# Fitting a minibinder to a Streptomyces DUF4232 protein

The target, a DUF4232 domain-containing protein from Streptomyces sp. CB02009: MEASSGPGGAAGPGGGVTLADGTAPCGTGQIRFEMRTVAEALRRVILVAVNTGERPCRLPATHPTVRFDEVAEAAIPSGVQGEAVVLAPSQRAFAGIVFPAVASPGRRGQSTRVSVALAPDDQPTWVTVRPGLTVRSAEVSGWFAASW

The 94-residue starting binder: MRRRRSRDGFEVQGNIEFSEEFIEKLLDIVDEIGRDNREEAEKRLAKALEKEFPNRDLDALVEEEEDGDLEVVIFLPNGQPLAIRLEYDEDEEQ

Co-folded model of the target and the binder:
Amino acid sequence: MEASSGPGGAAGPGGGVTLADGTAPCGTGQIRFEMRTVAEALRRVILVAVNTGERPCRLPATHPTVRFDEVAEAAIPSGVQGEAVVLAPSQRAFAGIVFPAVASPGRRGQSTRVSVALAPDDQPTWVTVRPGLTVRSAEVSGWFAASW
Amino acid sequence: MRRRRSRDGFEVQGNIEFSEEFIEKLLDIVDEIGRDNREEAEKRLAKALEKEFPNRDLDALVEEEEDGDLEVVIFLPNGQPLAIRLEYDEDEEQ
């Protein structure tokens, strides 16, 4: 039952670092990202990570790397520290994204695609966000699992 | 399919306390309409949060997994997401 840390992805160069508890870090290929907006305010977005693989994996302790396609700079840490998250297959984790009040709404185009990487040097994944967001800057939390 | 009925309350942040009764109220909303009209469910959740915690700047979303499980995701004032899962007792004999 506990001997479940099978070799998920190929143990390619640089991959396959096993954590002390035997749980591998989540690879980009086993995580699907989704974004959900809070319709009323459009100042808050929930980034969802879903483990679509067949093995548990550990999310990074740090916030994800998030970049909106109309914004040159990646989101900065919001100061909200996440928790240690191990995702079993099909489990979800959440990161909160907030946008400071916009001083000049409508001056830039709307962002409809967001690139997300688990760590800065990982291959990013593109996520569609609807409705489009007028974003000048963004702040992102670490990861949280469902509390209940 | 039948929703699991009770949960202990808990304190979240800044003296926000979600009693068992309040949690069940939120989950009732999602159980009743969250699959059929997510947007309306989210509006009702926001109203319930504002009534219980006036001026605390709380928002809520409903998430649906492929297998039909639902979650209430509450967006706390500091940007922290708090997810509460609806759990069901499955009796799948046809």
């Amino acid at each position: 039952m506990e001997a479940s840390s099978g070799p998920g992805g190929a143990a390619g160069p640089g991959g396959g670092v096993t954590l002390a508890d035997g749980t591998a870090p989540c690879g980009t290929g086993q995580i699907r990202f989704e974004m959900r907006t809070v319709a009323e305010a459009l100042r808050r977005v929930i980034l969802v990570a879903v483990n679509t693989g067949e093995r548990p994996c550990r999310l990074p302790a740090t916030h994800p790397t998030v970049r909106f396609d109309e914004v040159a700079e990646a989101a900065i840490p919001s100061g909200v520290q996440g928790e240690a998250v191990v995702l079993a297959p099909s489990q979800r984790a959440f990161a909160g994204i907030v946008f400071p009040a916009v001083a000049s709404p409508g001056r830039r185009g709307q962002s409809t695609r967001v690139s997300v990487a688990l760590a800065p040097d990982d291959q990013p994944t593109w996520v569609t966000v609807r409705p489009g967001l007028t974003v000048r800057s963004a702040e992102v939390s670490g990861w949280f699992a469902a509390s209940w | 399919m039948r929703r699991r009925r009770s949960r202990d309350g808990f304190e979240v942040q800044g003296n926000i306390e979600f009693s068992e009764e309040f949690i069940e109220k939120l989950l009732d909303i999602v159980d009743e309409i969250g699959r059929d009209n997510r947007e309306e469910a989210e509006k009702r959740l926001a109203k319930a949060l504002e009534k219980e915690f006036p001026n605390r700047d709380l928002d809520a979303l409903v998430e649906e997994e492929e297998d039909g499980d639902l979650e209430v995701v509450i967006f706390l004032p500091n940007g922290q997401p708090l997810a509460i899962r609806l759990e069901y007792d499955e009796d799948e004999e046809q």

The site combined a hydrophobic strand surface (target I46, F94, V98), nearby arginines (R36, R44, R92), and loops carrying V38 to A41 and F144 to W148. Every structure and binding change here was predicted by computation, and none was confirmed by measurement. Each step made replacements in the incumbent, the best binder up to then.

## The binder's sheet

The first step combined E63I, V73F, F75E and A83Y, and scored far below the starting design. No reliable pose emerged. Binder E63 had paired with target R36, F75 had covered target I46 and V98, and V73 and A83 had touched target F94. A lost salt bridge, a buried charge or crowding could each have contributed.

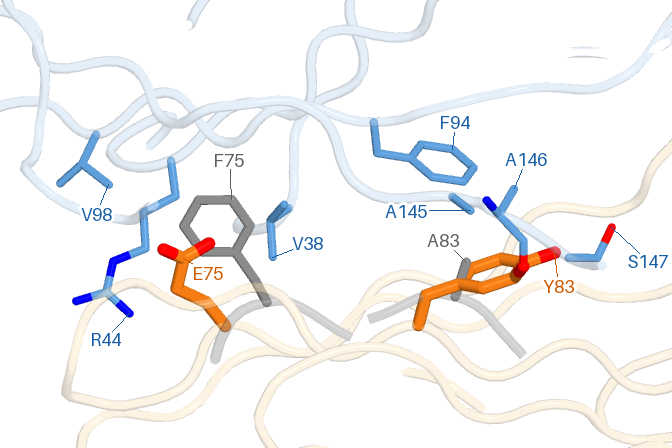
F75E and A83Y near target R44, F94, V98 and A146, with old side chains gray, new ones orange and target residues blue. Here and below, any dashes link polar atoms that lie close in one sampled model; only those that persist from model to model count as bonds in the text.

G9Y with F75D was also far inferior by the score, again without a dependable pose. Binder G9 had made no steady target contact. Both steps put an acid at 75, suggesting that the hydrophobic patch disfavored a carboxylate despite target R44 nearby.

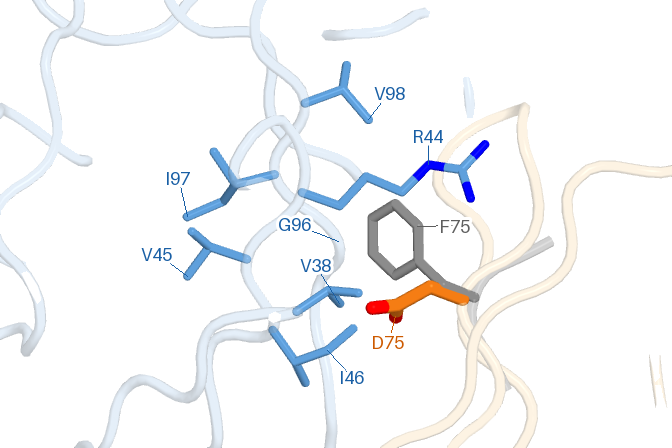
F75D, overlaid on the earlier pose, near target R44, I46, G96 and V98.

Together, F10M, E42D, L61I and R85D were predicted to weaken binding. Binder M10 still touched target W148, and D42 still paired with target R36. However, I61 lost target V38, and D85 lacked the backbone hydrogen bond that R85 had made with target W148. Either loss may have mattered.

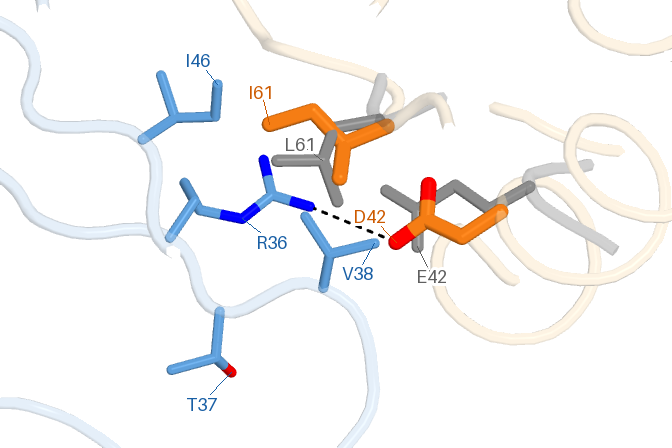
L61I and E42D beside target R36, V38 and I46.

## The target's loops and their neighbors

K43R, D59V, P81F and L82S scored above the starting design and were carried forward. Binder V59 gave up a salt bridge to target R44 but lay against V38, A41 and R44. Binder R43 reached target E40, F81 settled against target F144 and A145, and S82 made no steady contact. The pose shifted, bringing binder Q13 to the backbone of target S147. Added nonpolar contact plausibly helped, though no replacement was isolated.

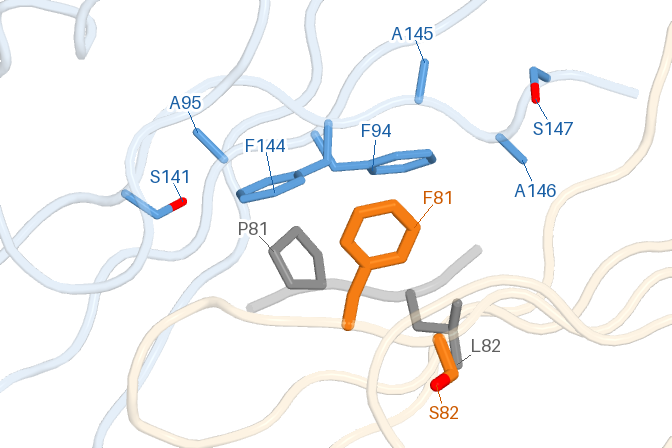
P81F and L82S near target F94, F144, A145 and A146.

Pairing L61F with A83G was predicted to weaken binding greatly. Binder F61 kept leucine's partners and added target V38, but G83 only grazed target W148, where alanine had nestled. Binder E11 and Q13 also lost contacts with that end of the target. Glycine may have loosened the strand, or the larger ring may have displaced the sheet.

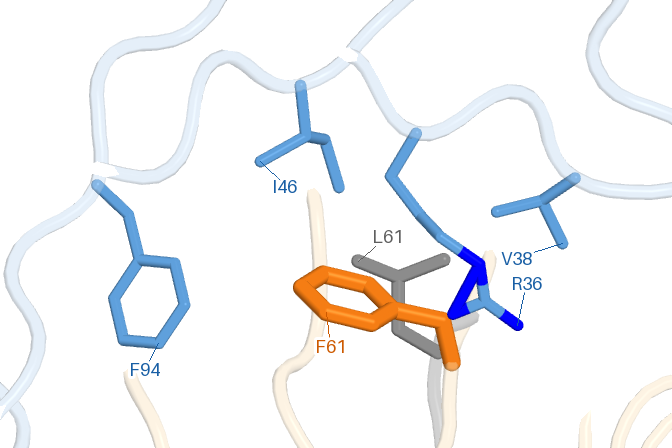
L61F among target R36, V38, I46 and F94.

The next step, E11D, A46S, A60I and E71D, scored below the incumbent. Both shortened acids still reached target W148, with D71 keeping its hydrogen bond. Binder S46 lost alanine's contact with target E40, and I60 lost a faint one with target V38. These small differences did not clearly explain the result.

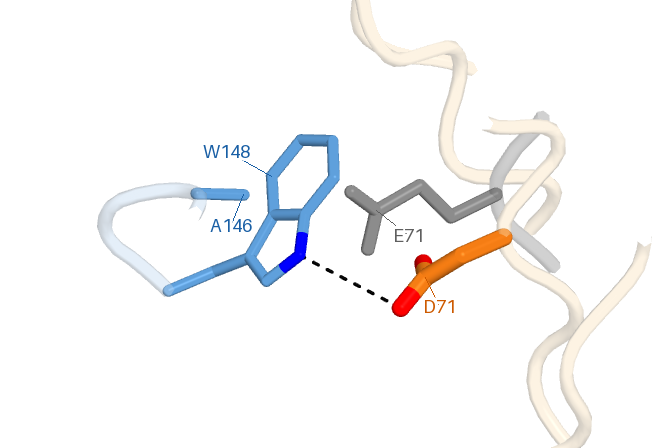
E71D beside target A146 and W148.

## Around the target's arginines

R38E and L58E proved far inferior by the score. Removing binder R38 relieved a like-charge approach to target R36, but the pose shifted and binder E42 lost its salt bridge to that arginine. Position 58 hardly met target R44 before or after, so losing leucine may instead have disturbed the binder's own packing.

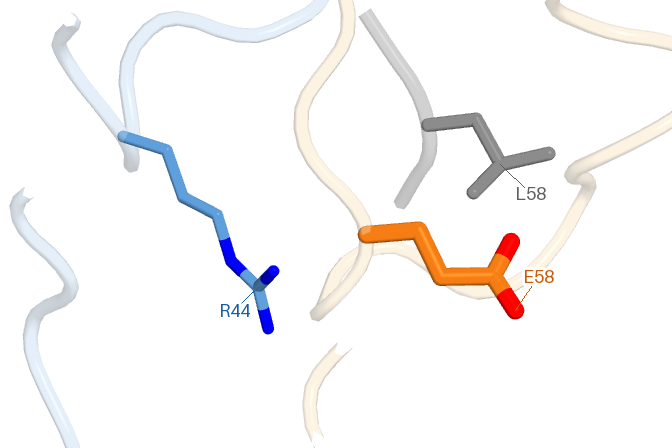
L58E near target R44.

R43K, D57N, E65R and E71N were predicted to weaken binding. Binder N57 kept the backbone hydrogen bond with target R44, but K43 only brushed target E40. Binder R65 exchanged a salt bridge with target R92 for a hydrogen bond to the W148 backbone, while N71 largely let go of that tryptophan. Several modest losses may have added up.

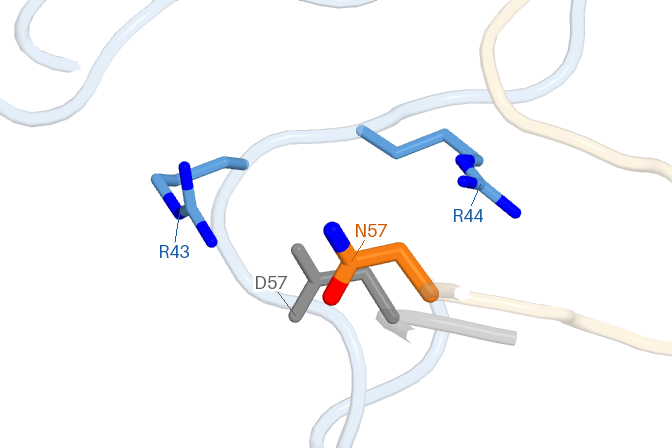
D57N beside target R43 and R44.

With R38D and L61I, the score was essentially unchanged, and the incumbent stayed. Binder I61 matched leucine's contacts with target R36, I46 and F94, while D38 found no steady partner. An acid at 38 was therefore tolerable, which pointed suspicion toward L58E earlier, although aspartate and glutamate need not behave alike.

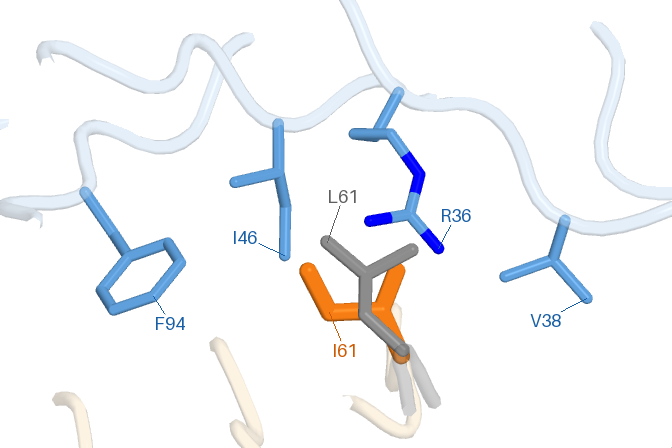
L61I against target R36, V38, I46 and F94.

E42H plus I84V scored far below the incumbent and yielded no trustworthy pose. Binder I84 had scarcely reached target W148, whereas E42 had paired with target R36. Losing that negative charge was the likelier cause, though valine could have altered the binder's core.

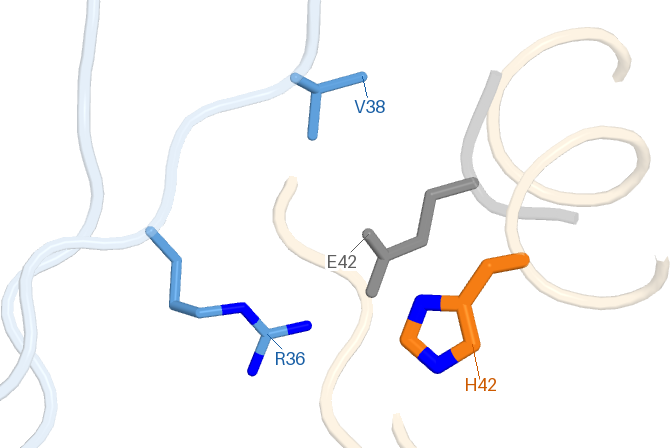
E42H, overlaid on the earlier pose, near target R36 and V38.

## Strand 3 and the hydrophobic patch

I33Y, K51E and F75M scored about level with the incumbent and were not kept. Positions 33 and 51 made no steady target contact. Binder M75 covered target I46 and F94 as phenylalanine had, and added a backbone hydrogen bond with target R44, while binder R43 and A46 lost target E40. An aromatic ring appeared unnecessary at 75.

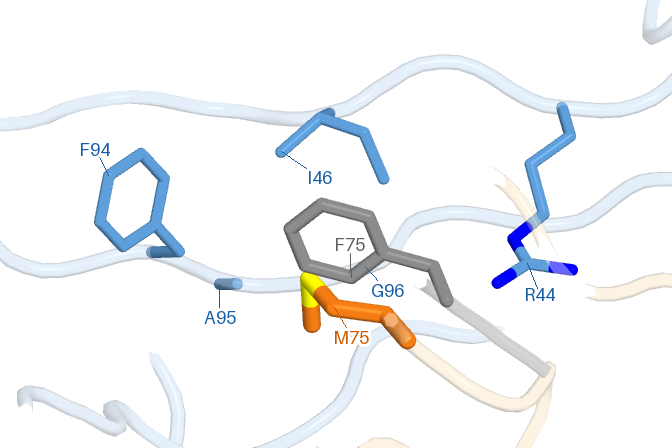
F75M near target R44, I46, F94 and G96.

Combining F75M with L76D was predicted to strengthen binding, and this design became the incumbent. Binder M75 lay against target R44, I46 and G96, and binder F81 gained target I46, F94 and A95. D76 only skimmed target R44, but its charge may have suited that basic neighborhood. Methionine had brought no net gain with other partners, so aspartate or the pairing probably mattered.

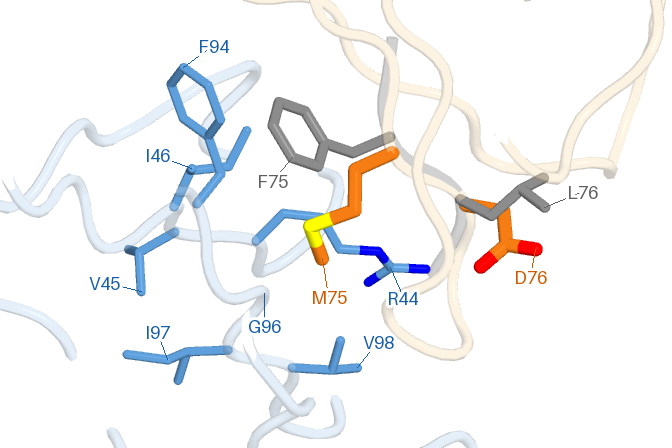
F75M and L76D near target R44, I46, F94 and G96.

E11K, E71L and V73P were superior by the score and were all adopted. Binder L71 traded a hydrogen bond to target W148 for nonpolar contact with both F94 and W148, a plausible advantage over the polar residues tried there. Binder K11 stayed on target W148 and P73 on target F94. Binder R38 also gained a salt bridge to target E34, so the credit could not be assigned.

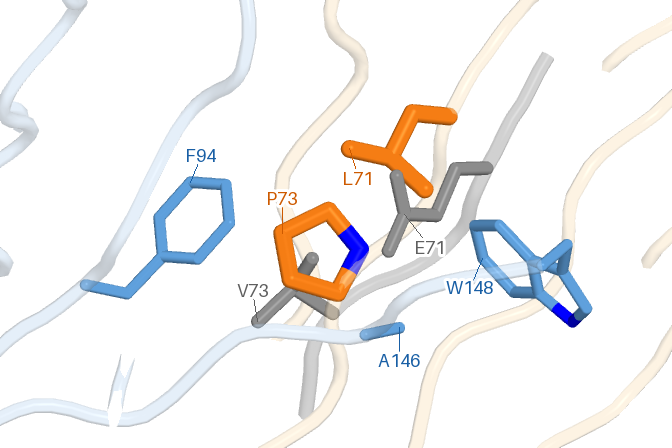
E71L and V73P beside target F94, A146 and W148.

## The interface rim

A46Y with N78I left predicted binding about the same, so neither was retained. Binder Y46 extended from target E40 to A41, but binder V59 lost A41 and I46 while regaining V38. Position 78 remained marginal to target V80. The extra bulk seemed mostly to redistribute contacts.

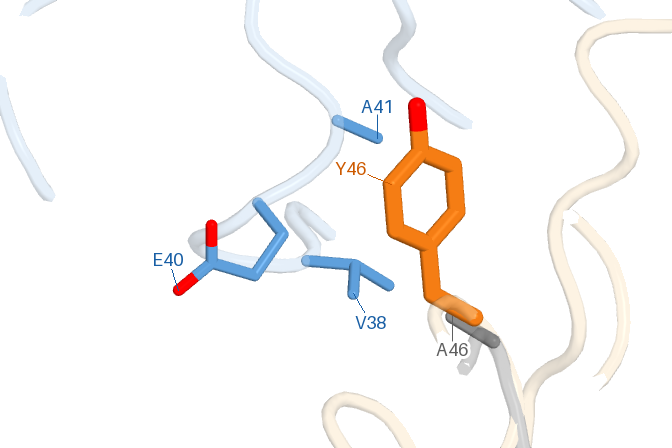
A46Y beside target V38, E40 and A41.

I33F and D76L scored below the incumbent, which stayed. Binder F33 made no steady target contact, and L76 preserved the backbone hydrogen bond with target R44. Binder A46 and V59 lost target E40 and I46, respectively. The outcome fitted a benefit from negative charge at 76, although an internal effect of F33 remained possible.

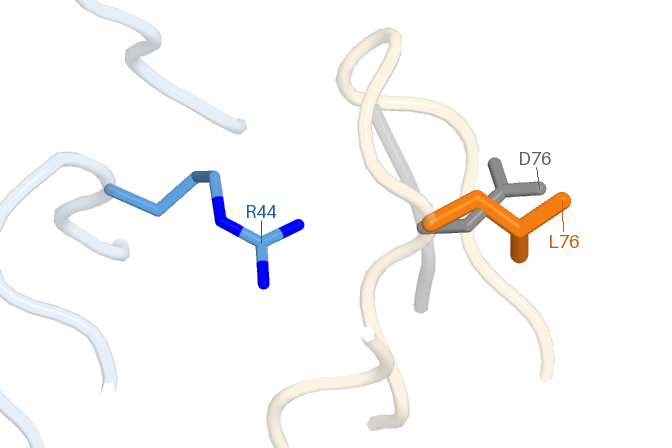
D76L next to target R44.

## The whole interface

The best design, predicted to bind far more strongly than the start, carried K43R, D59V, P81F, L82S, F75M, L76D, E11K, E71L and V73P: MRRRRSRDGFKVQGNIEFSEEFIEKLLDIVDEIGRDNREEAERRLAKALEKEFPNRDLVALVEEEEDGDLLVPIMDPNGQFSAIRLEYDEDEEQ

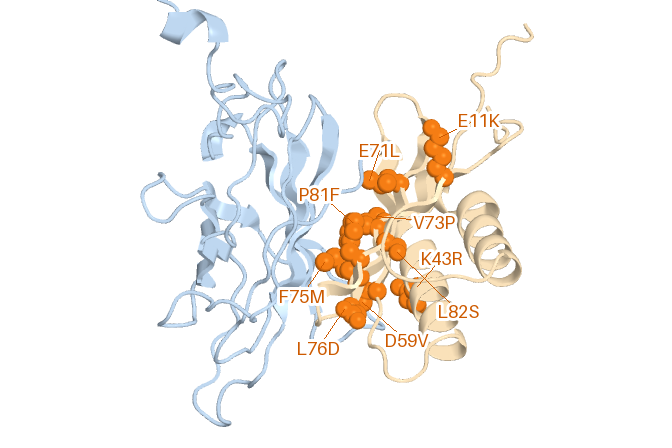
The final complex, with the target pale blue, the binder pale orange and side chains differing from the start as orange spheres.

The predictions favored a nonpolar sheet face bordered by acids. Binder V59, leucine or isoleucine at 61, and methionine or phenylalanine at 75 covered the region around target I46. Binder L71, P73 and F81 met target F94, with F81 extending to F144. Target W148 rested against binder K11, Q13, L71, A83 and R85.

Around that core, the favored design placed binder E42 and E63 by target R36, E63 and E65 by R92, and D57 and D76 by R44, while binder R43 met target E40. The changes to avoid, all inferred from combined replacements, were acids at 75 or 58, loss of the acid at 42, and phenylalanine at 61 together with glycine at 83.